Researcher: The target is UPF0102 protein CLV89_10665, from Alphaproteobacteria. Where does the minibinder sit on it?

Target sequence: MGQGGSERGRRAHIAGAAAEDVAIRAYLDRGYTLAETRWRCPHGEIDLILRNGAQVIFAEVKSSATRDKAAARITAGQMQRVMASASVFLDGEPQGQLTDVRLDVVLVWGVGEVEILENAYGHG

Starting binder: GSRPLEDAEGLVDFARDIAALLRRMKREGKETREEVAEKYDKWLHRLVMVFDMLIEEGKLSRGEIRRVRREIEKLIRVYERLFVQ

A model of the two together, with the target as the first chain:
Amino acid sequence: MGQGGSERGRRAHIAGAAAEDVAIRAYLDRGYTLAETRWRCPHGEIDLILRNGAQVIFAEVKSSATRDKAAARITAGQMQRVMASASVFLDGEPQGQLTDVRLDVVLVWGVGEVEILENAYGHG
Amino acid sequence: GSRPLEDAEGLVDFARDIAALLRRMKREGKETREEVAEKYDKWLHRLVMVFDMLIEEGKLSRGEIRRVRREIEKLIRVYERLFVQ
């Protein structure tokens, strides 16, 4: 059998729903509540929508074998679509577009390592 | 009011709503300069990013682009006058 690395390296990395579950748990452990997952609108899909009091957090989950490869998946075009999609969700909030918003990226790598990059889209 | 940022009307409404809230915050004096700056930066950034996206997708006429740009410029001047000097 191949000896190219550890069992983790051979299995690539968690992705899709499993990576989203890791991200959700990370937020819940920090006291956020979950509002939506895989929320869709005409501009696209938002992976996670969370609440912290009146603040709404829109989070995109990026997964790969390593942290640096997960981070490399962040793109400017995706940020624009997340912001446009967020505006559709916010229309239903009490403060509308003026709602306190945070745009996060969640990096997930290996078999479940996680890092939340708060305001990752807000530094554009 | 509140409407999605999907066309020129949505963008103009958002810019005007931000400006109105900035005037209220200045009048009431309940937020620190730093708290206002943080909110303003987030609102303006989202407004500009969605505006740029709609331009790139060809969803705004030249007239609509000029109208939205003028409203963003007005908003920036309101913020500077009230909180930056």

Modeller: Its N-terminal loop and first two helices meet the target helix spanning Met79 to Asp91, the loop carrying Gln97 and Leu98, and the loops around His43 and Gly122. All structures and binding outcomes here are computed, and none is measured.

Researcher: The first round pairs P4L with R46Y. What do the original residues do?

Modeller: Binder loop residue Pro4 rests on target Val88 and Asp91. Arg46, in the binder's second helix, lies against target Met83 and hydrogen-bonds to Gln97, including its backbone. Predicted affinity falls sharply, and no reliable binding arrangement emerges. Losing arginine's hydrogen bonds may matter, but the two effects cannot be separated.

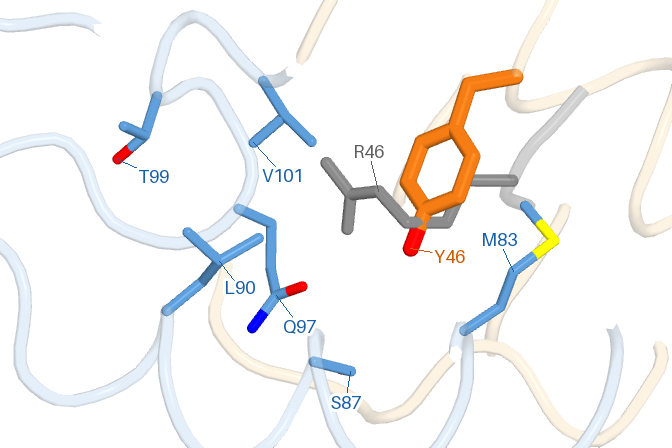
R46Y near target Met83, Ser87 and Gln97, with the old side chain gray, the new one orange and target residues blue. In every panel, a dashed line is a polar contact in that particular model; only those that persist from model to model count as bonds in the text.

Researcher: What about F14W in the first helix?

Modeller: Binder Phe14 touches target Gln97 and Leu98. This substitution is expected to reduce affinity greatly. The binder's placement becomes uncertain, perhaps because the larger ring does not fit against that loop.

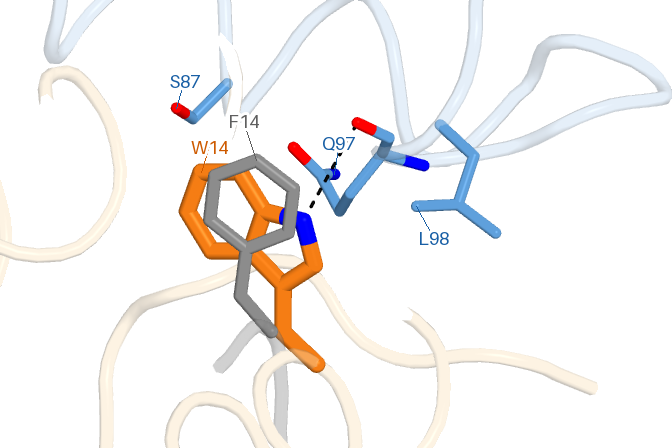
F14W beside target Gln97 and Leu98.

Researcher: And R46H, M49E and M53T together?

Modeller: Along the binder's second helix, Arg46 holds target Met83 and Gln97, Met49 covers Met79, Gln80 and Met83, and Met53 meets Gln80, Arg81 and Ala84. Predicted affinity decreases steeply, leaving the starting design as the current lead. No dependable complex is predicted. Shorter side chains and a new negative charge plausibly suit this largely nonpolar patch poorly.

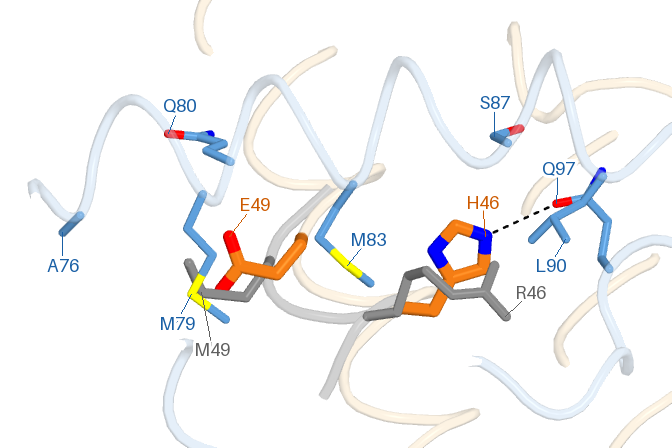
R46H and M49E with target Met79, Gln80, Met83 and Gln97.

Researcher: How do E6L and E38R fare?

Modeller: Binder loop residue Glu6 touches and hydrogen-bonds to target His43, while Glu38, in the second helix, has no stable target partner. Predicted affinity rises, and both substitutions enter the current lead. Leu6 lies against target His43 and Val88, whereas Arg38 remains unengaged. Added nonpolar contact is a likely reason, though the pair is judged together.

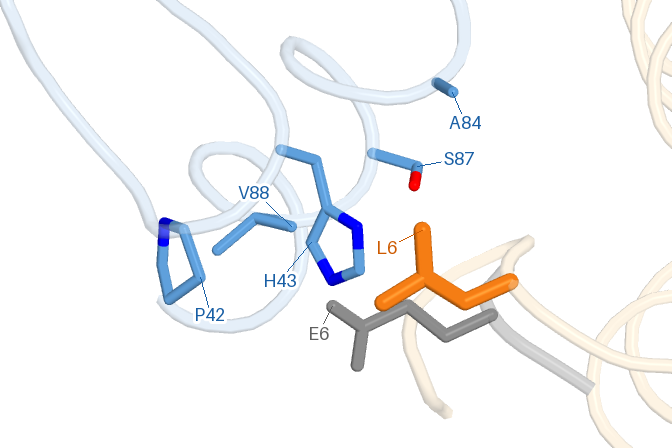
E6L near target His43, Ala84 and Val88.

Researcher: What does L6T then do?

Modeller: It replaces the binder leucine spanning target His43 and Val88, and predicted affinity falls a long way. Threonine retains only His43, suggesting that leucine's nonpolar reach matters.

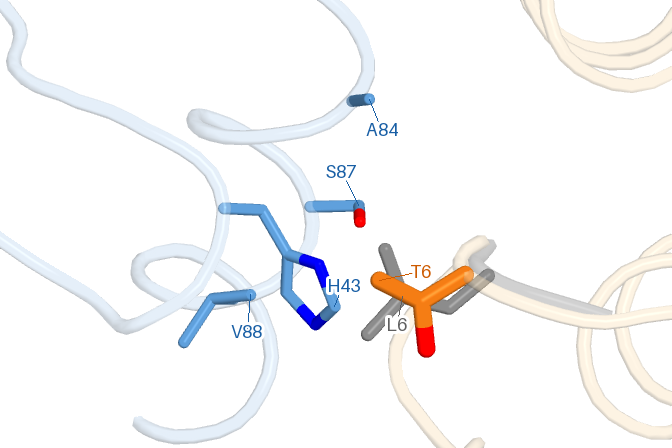
L6T beside target His43 and Val88.

Researcher: The next round combines L21E, H45F and E57K. What happens?

Modeller: In the binder's first helix, Leu21 touches target Leu98. In its second, His45 meets target Gly122 and Glu57 forms a salt bridge with target Arg81. The combination is expected to enhance affinity, so all three carry forward. Glu21 still touches Leu98, Lys57 loses the bridge, and Phe45 lies on target Met79 and Met83. Binder Leu5 and Met53 also gain contacts with target His43. Aromatic rings pack well against methionine, which may explain the gain, but no substitution is isolated.

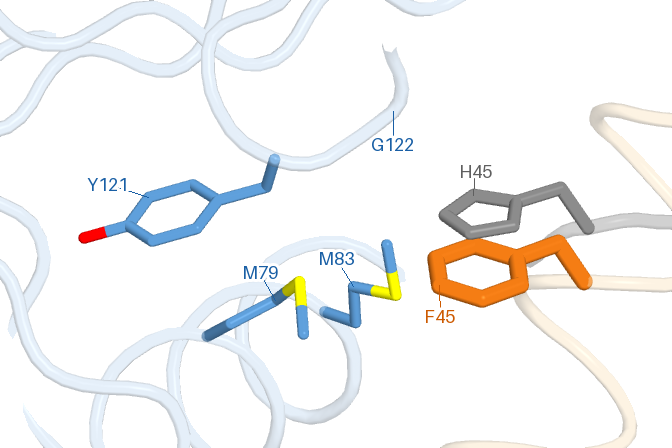
H45F with target Met79, Met83 and Gly122.

Researcher: What of R3G, L6A and D17H?

Modeller: Binder Arg3 hydrogen-bonds through its backbone to target Asp91 and Gln97, Leu6 covers target His43 and Val88, and first-helix Asp17 grazes target Leu98. Predicted affinity decreases. Gly3 and Ala6 make no lasting contacts, and His17 stays marginal. A looser binder loop probably outweighs new polar links from binder Arg38 to target Asp100 and binder Arg46 to target Ser87.

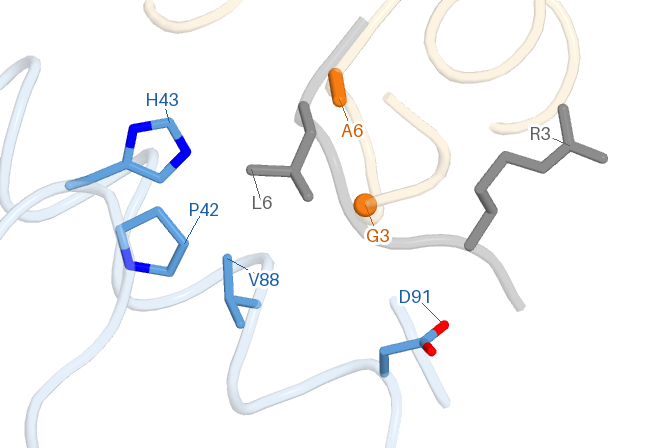
L6A and R3G near target His43, Val88 and Asp91.

Researcher: And I18Y alone?

Modeller: Ile18, in the binder's first helix, only brushes target Leu98 in the current lead. There is a large fall in predicted affinity. Tyr18 reaches target Gln97 and Leu98, but the binder loop shifts its contacts: Pro4 loses target Asp91 and Leu5 loses His43 and Gln97, although Leu6 gains Ala84. The bulky ring may disturb how that loop sits.

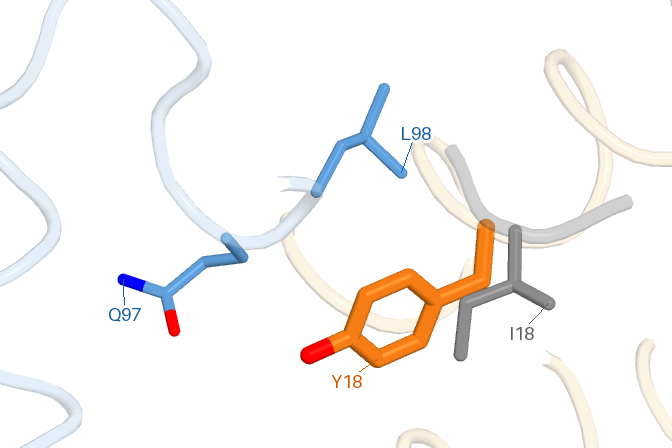
I18Y beside target Gln97 and Leu98.

Researcher: How does P4L do alongside L54M?

Modeller: Binder Pro4 sits on target Val88 and Asp91, and second-helix Leu54 skims target His43. The pair is expected to reduce affinity. Leu4 keeps proline's partners, Met54 has no steady one, and binder Leu5, Val50 and Met53 each lose contact with target His43 or Ala84. Proline's rigidity may help shape the loop, though L54M could also be responsible.

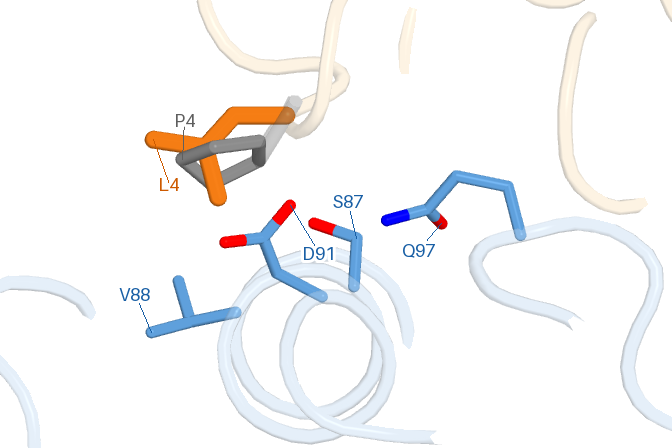
P4L near target Val88 and Asp91.

Researcher: What does M49F bring?

Modeller: Binder Met49 lies across target Met79, Gln80 and Met83. Predicted affinity increases, making this the current lead. Phe49 has the same partners, and its rigid ring may fill the space better. Neighbouring contacts rearrange too: binder Glu56 gains a hydrogen bond to target Gln80, binder Phe45 trades target Met79 for Gly122, and binder Val50 leaves target Ala84.

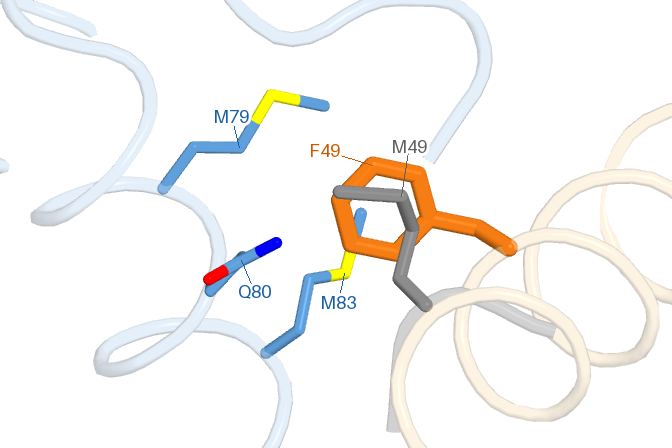
M49F with target Met79, Gln80 and Met83.

Researcher: And D41E, in the second helix?

Modeller: Binder Asp41 has no persistent contact with the target. Predicted affinity falls. Glu41 has none either, so the contacts do not explain this result.

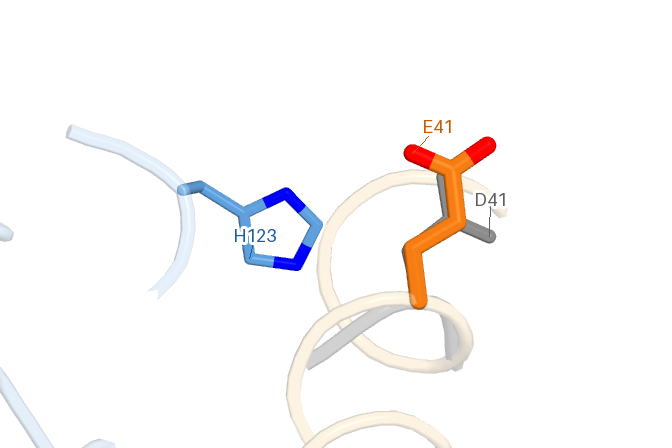
D41E shown with target His123.

Researcher: What happens with L5Y?

Modeller: Binder Leu5 rests against target Ser87 and Gln97, and its backbone hydrogen-bonds to Ser87. Tyrosine is expected to reduce affinity. It preserves those contacts, but binder Phe14 and Asp17 lose target Leu98, and binder Arg46 loses a hydrogen bond to Gln97. The larger side chain may crowd its neighbours.

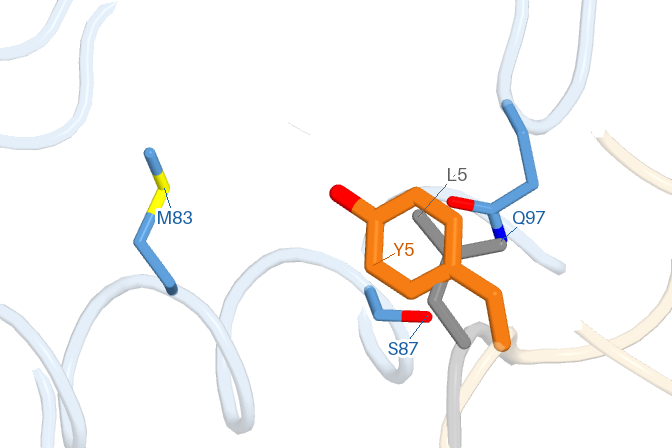
L5Y beside target Ser87 and Gln97.

Researcher: How about M53L?

Modeller: Binder Met53 now touches target Gln80. With leucine, predicted affinity decreases. That contact survives, but binder Phe49 loses target Met79 and binder Glu56 loses its bond to Gln80. A flexible, unbranched side chain may fit better here.

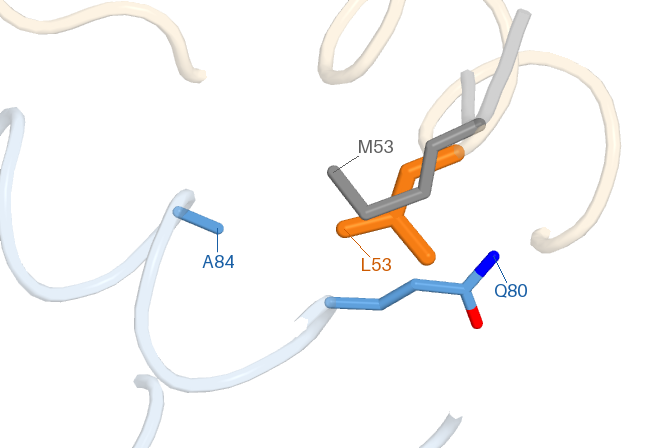
M53L near target Gln80 and Ala84.

Researcher: And V50M, on the same helix?

Modeller: Binder Val50 lacks a stable target contact in the current lead. Predicted affinity rises, and the substitution is kept. Met50 reaches target Met83 and Ala84, so its length probably fills a nonpolar gap. Binder Arg3 also regains its backbone bond to target Asp91, and binder Phe45 returns to target Met79.

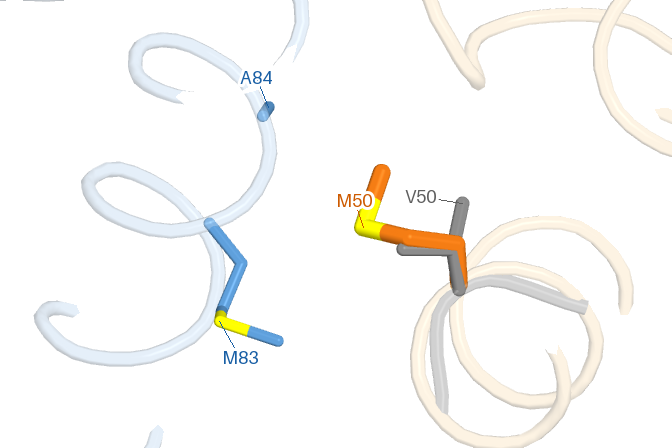
V50M with target Met83 and Ala84.

Researcher: What is the effect of W43Y?

Modeller: Trp43, in the binder's second helix, leans on target Leu98 and hydrogen-bonds to its backbone. Predicted affinity is essentially unchanged, and the current lead keeps tryptophan. Tyr43 makes both interactions, presumably because it also combines an aromatic ring with a hydrogen-bond donor.

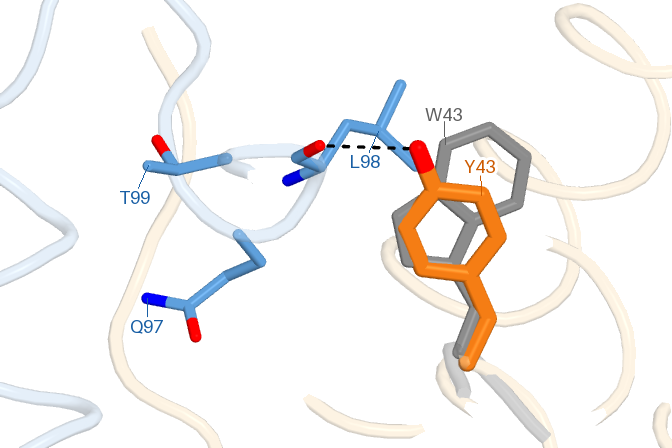
W43Y beside target Gln97, Leu98 and Thr99.

Researcher: What about R3H with L5Q?

Modeller: Binder Arg3 makes backbone bonds to target Asp91 and Gln97, while binder Leu5 engages target Ser87 and Gln97. Predicted affinity falls sharply. His3 hardly reaches Asp91, Gln5 has no steady partner, and binder Ser2 and Pro4 lose Asp91 too. The loop seems to lift away, and either substitution could contribute.

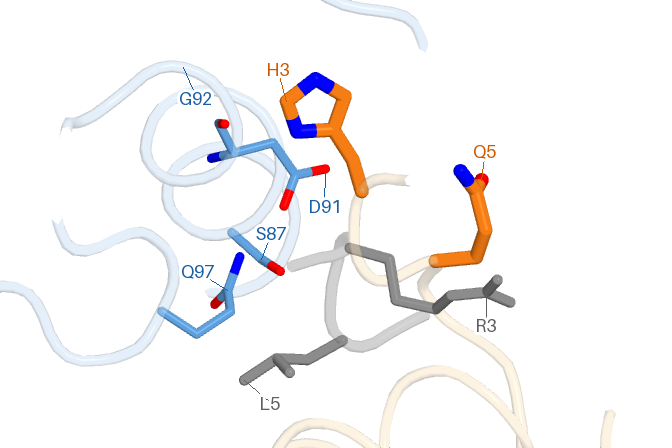
R3H and L5Q near target Ser87, Asp91 and Gln97.

Researcher: Which design is best overall?

Modeller: The one carrying E6L, L21E, E38R, H45F, M49F, V50M and E57K. Its predicted affinity is far above the starting design's, and its interface is modelled with confidence.

Final binder: GSRPLLDAEGLVDFARDIAAELRRMKREGKETREEVARKYDKWLFRLVFMFDMLIEKGKLSRGEIRRVRREIEKLIRVYERLFVQ

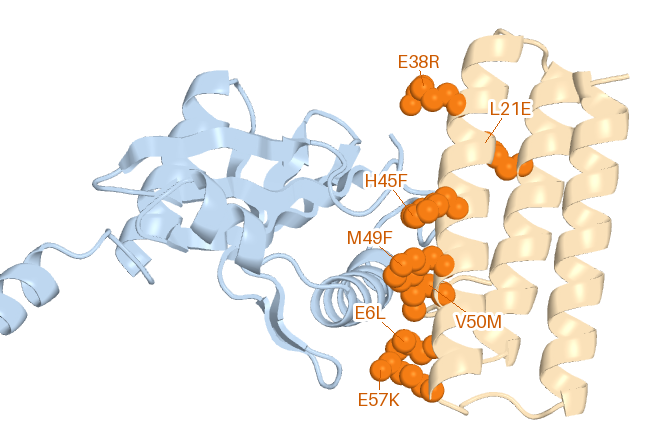
The final complex, with the target pale blue, the binder pale orange and side chains that differ from the start as orange spheres.

Researcher: What does this target want from a binder?

Modeller: The predictions favor large nonpolar side chains over target Met79, Met83 and Ala84. Binder Phe49 and Met50 each have individual support, while Phe45 arrives within a group. At binder position 53, methionine is preferred to leucine. They also favor a closely seated binder loop, with backbone hydrogen bonds from Arg3 and Leu5 and packing from Pro4, Leu5 and Leu6.

Around target Gln97 and Leu98, the favored binder keeps Phe14, Arg46 and an aromatic hydrogen-bond donor at position 43, although Arg46 is only ever changed in combinations. Binder Lys42 forms a salt bridge with target Asp100, but its importance is untested. The predictions argue against bulkier aromatic residues at binder positions 5, 14 and 18, and against trading the loop's leucines for small or polar residues.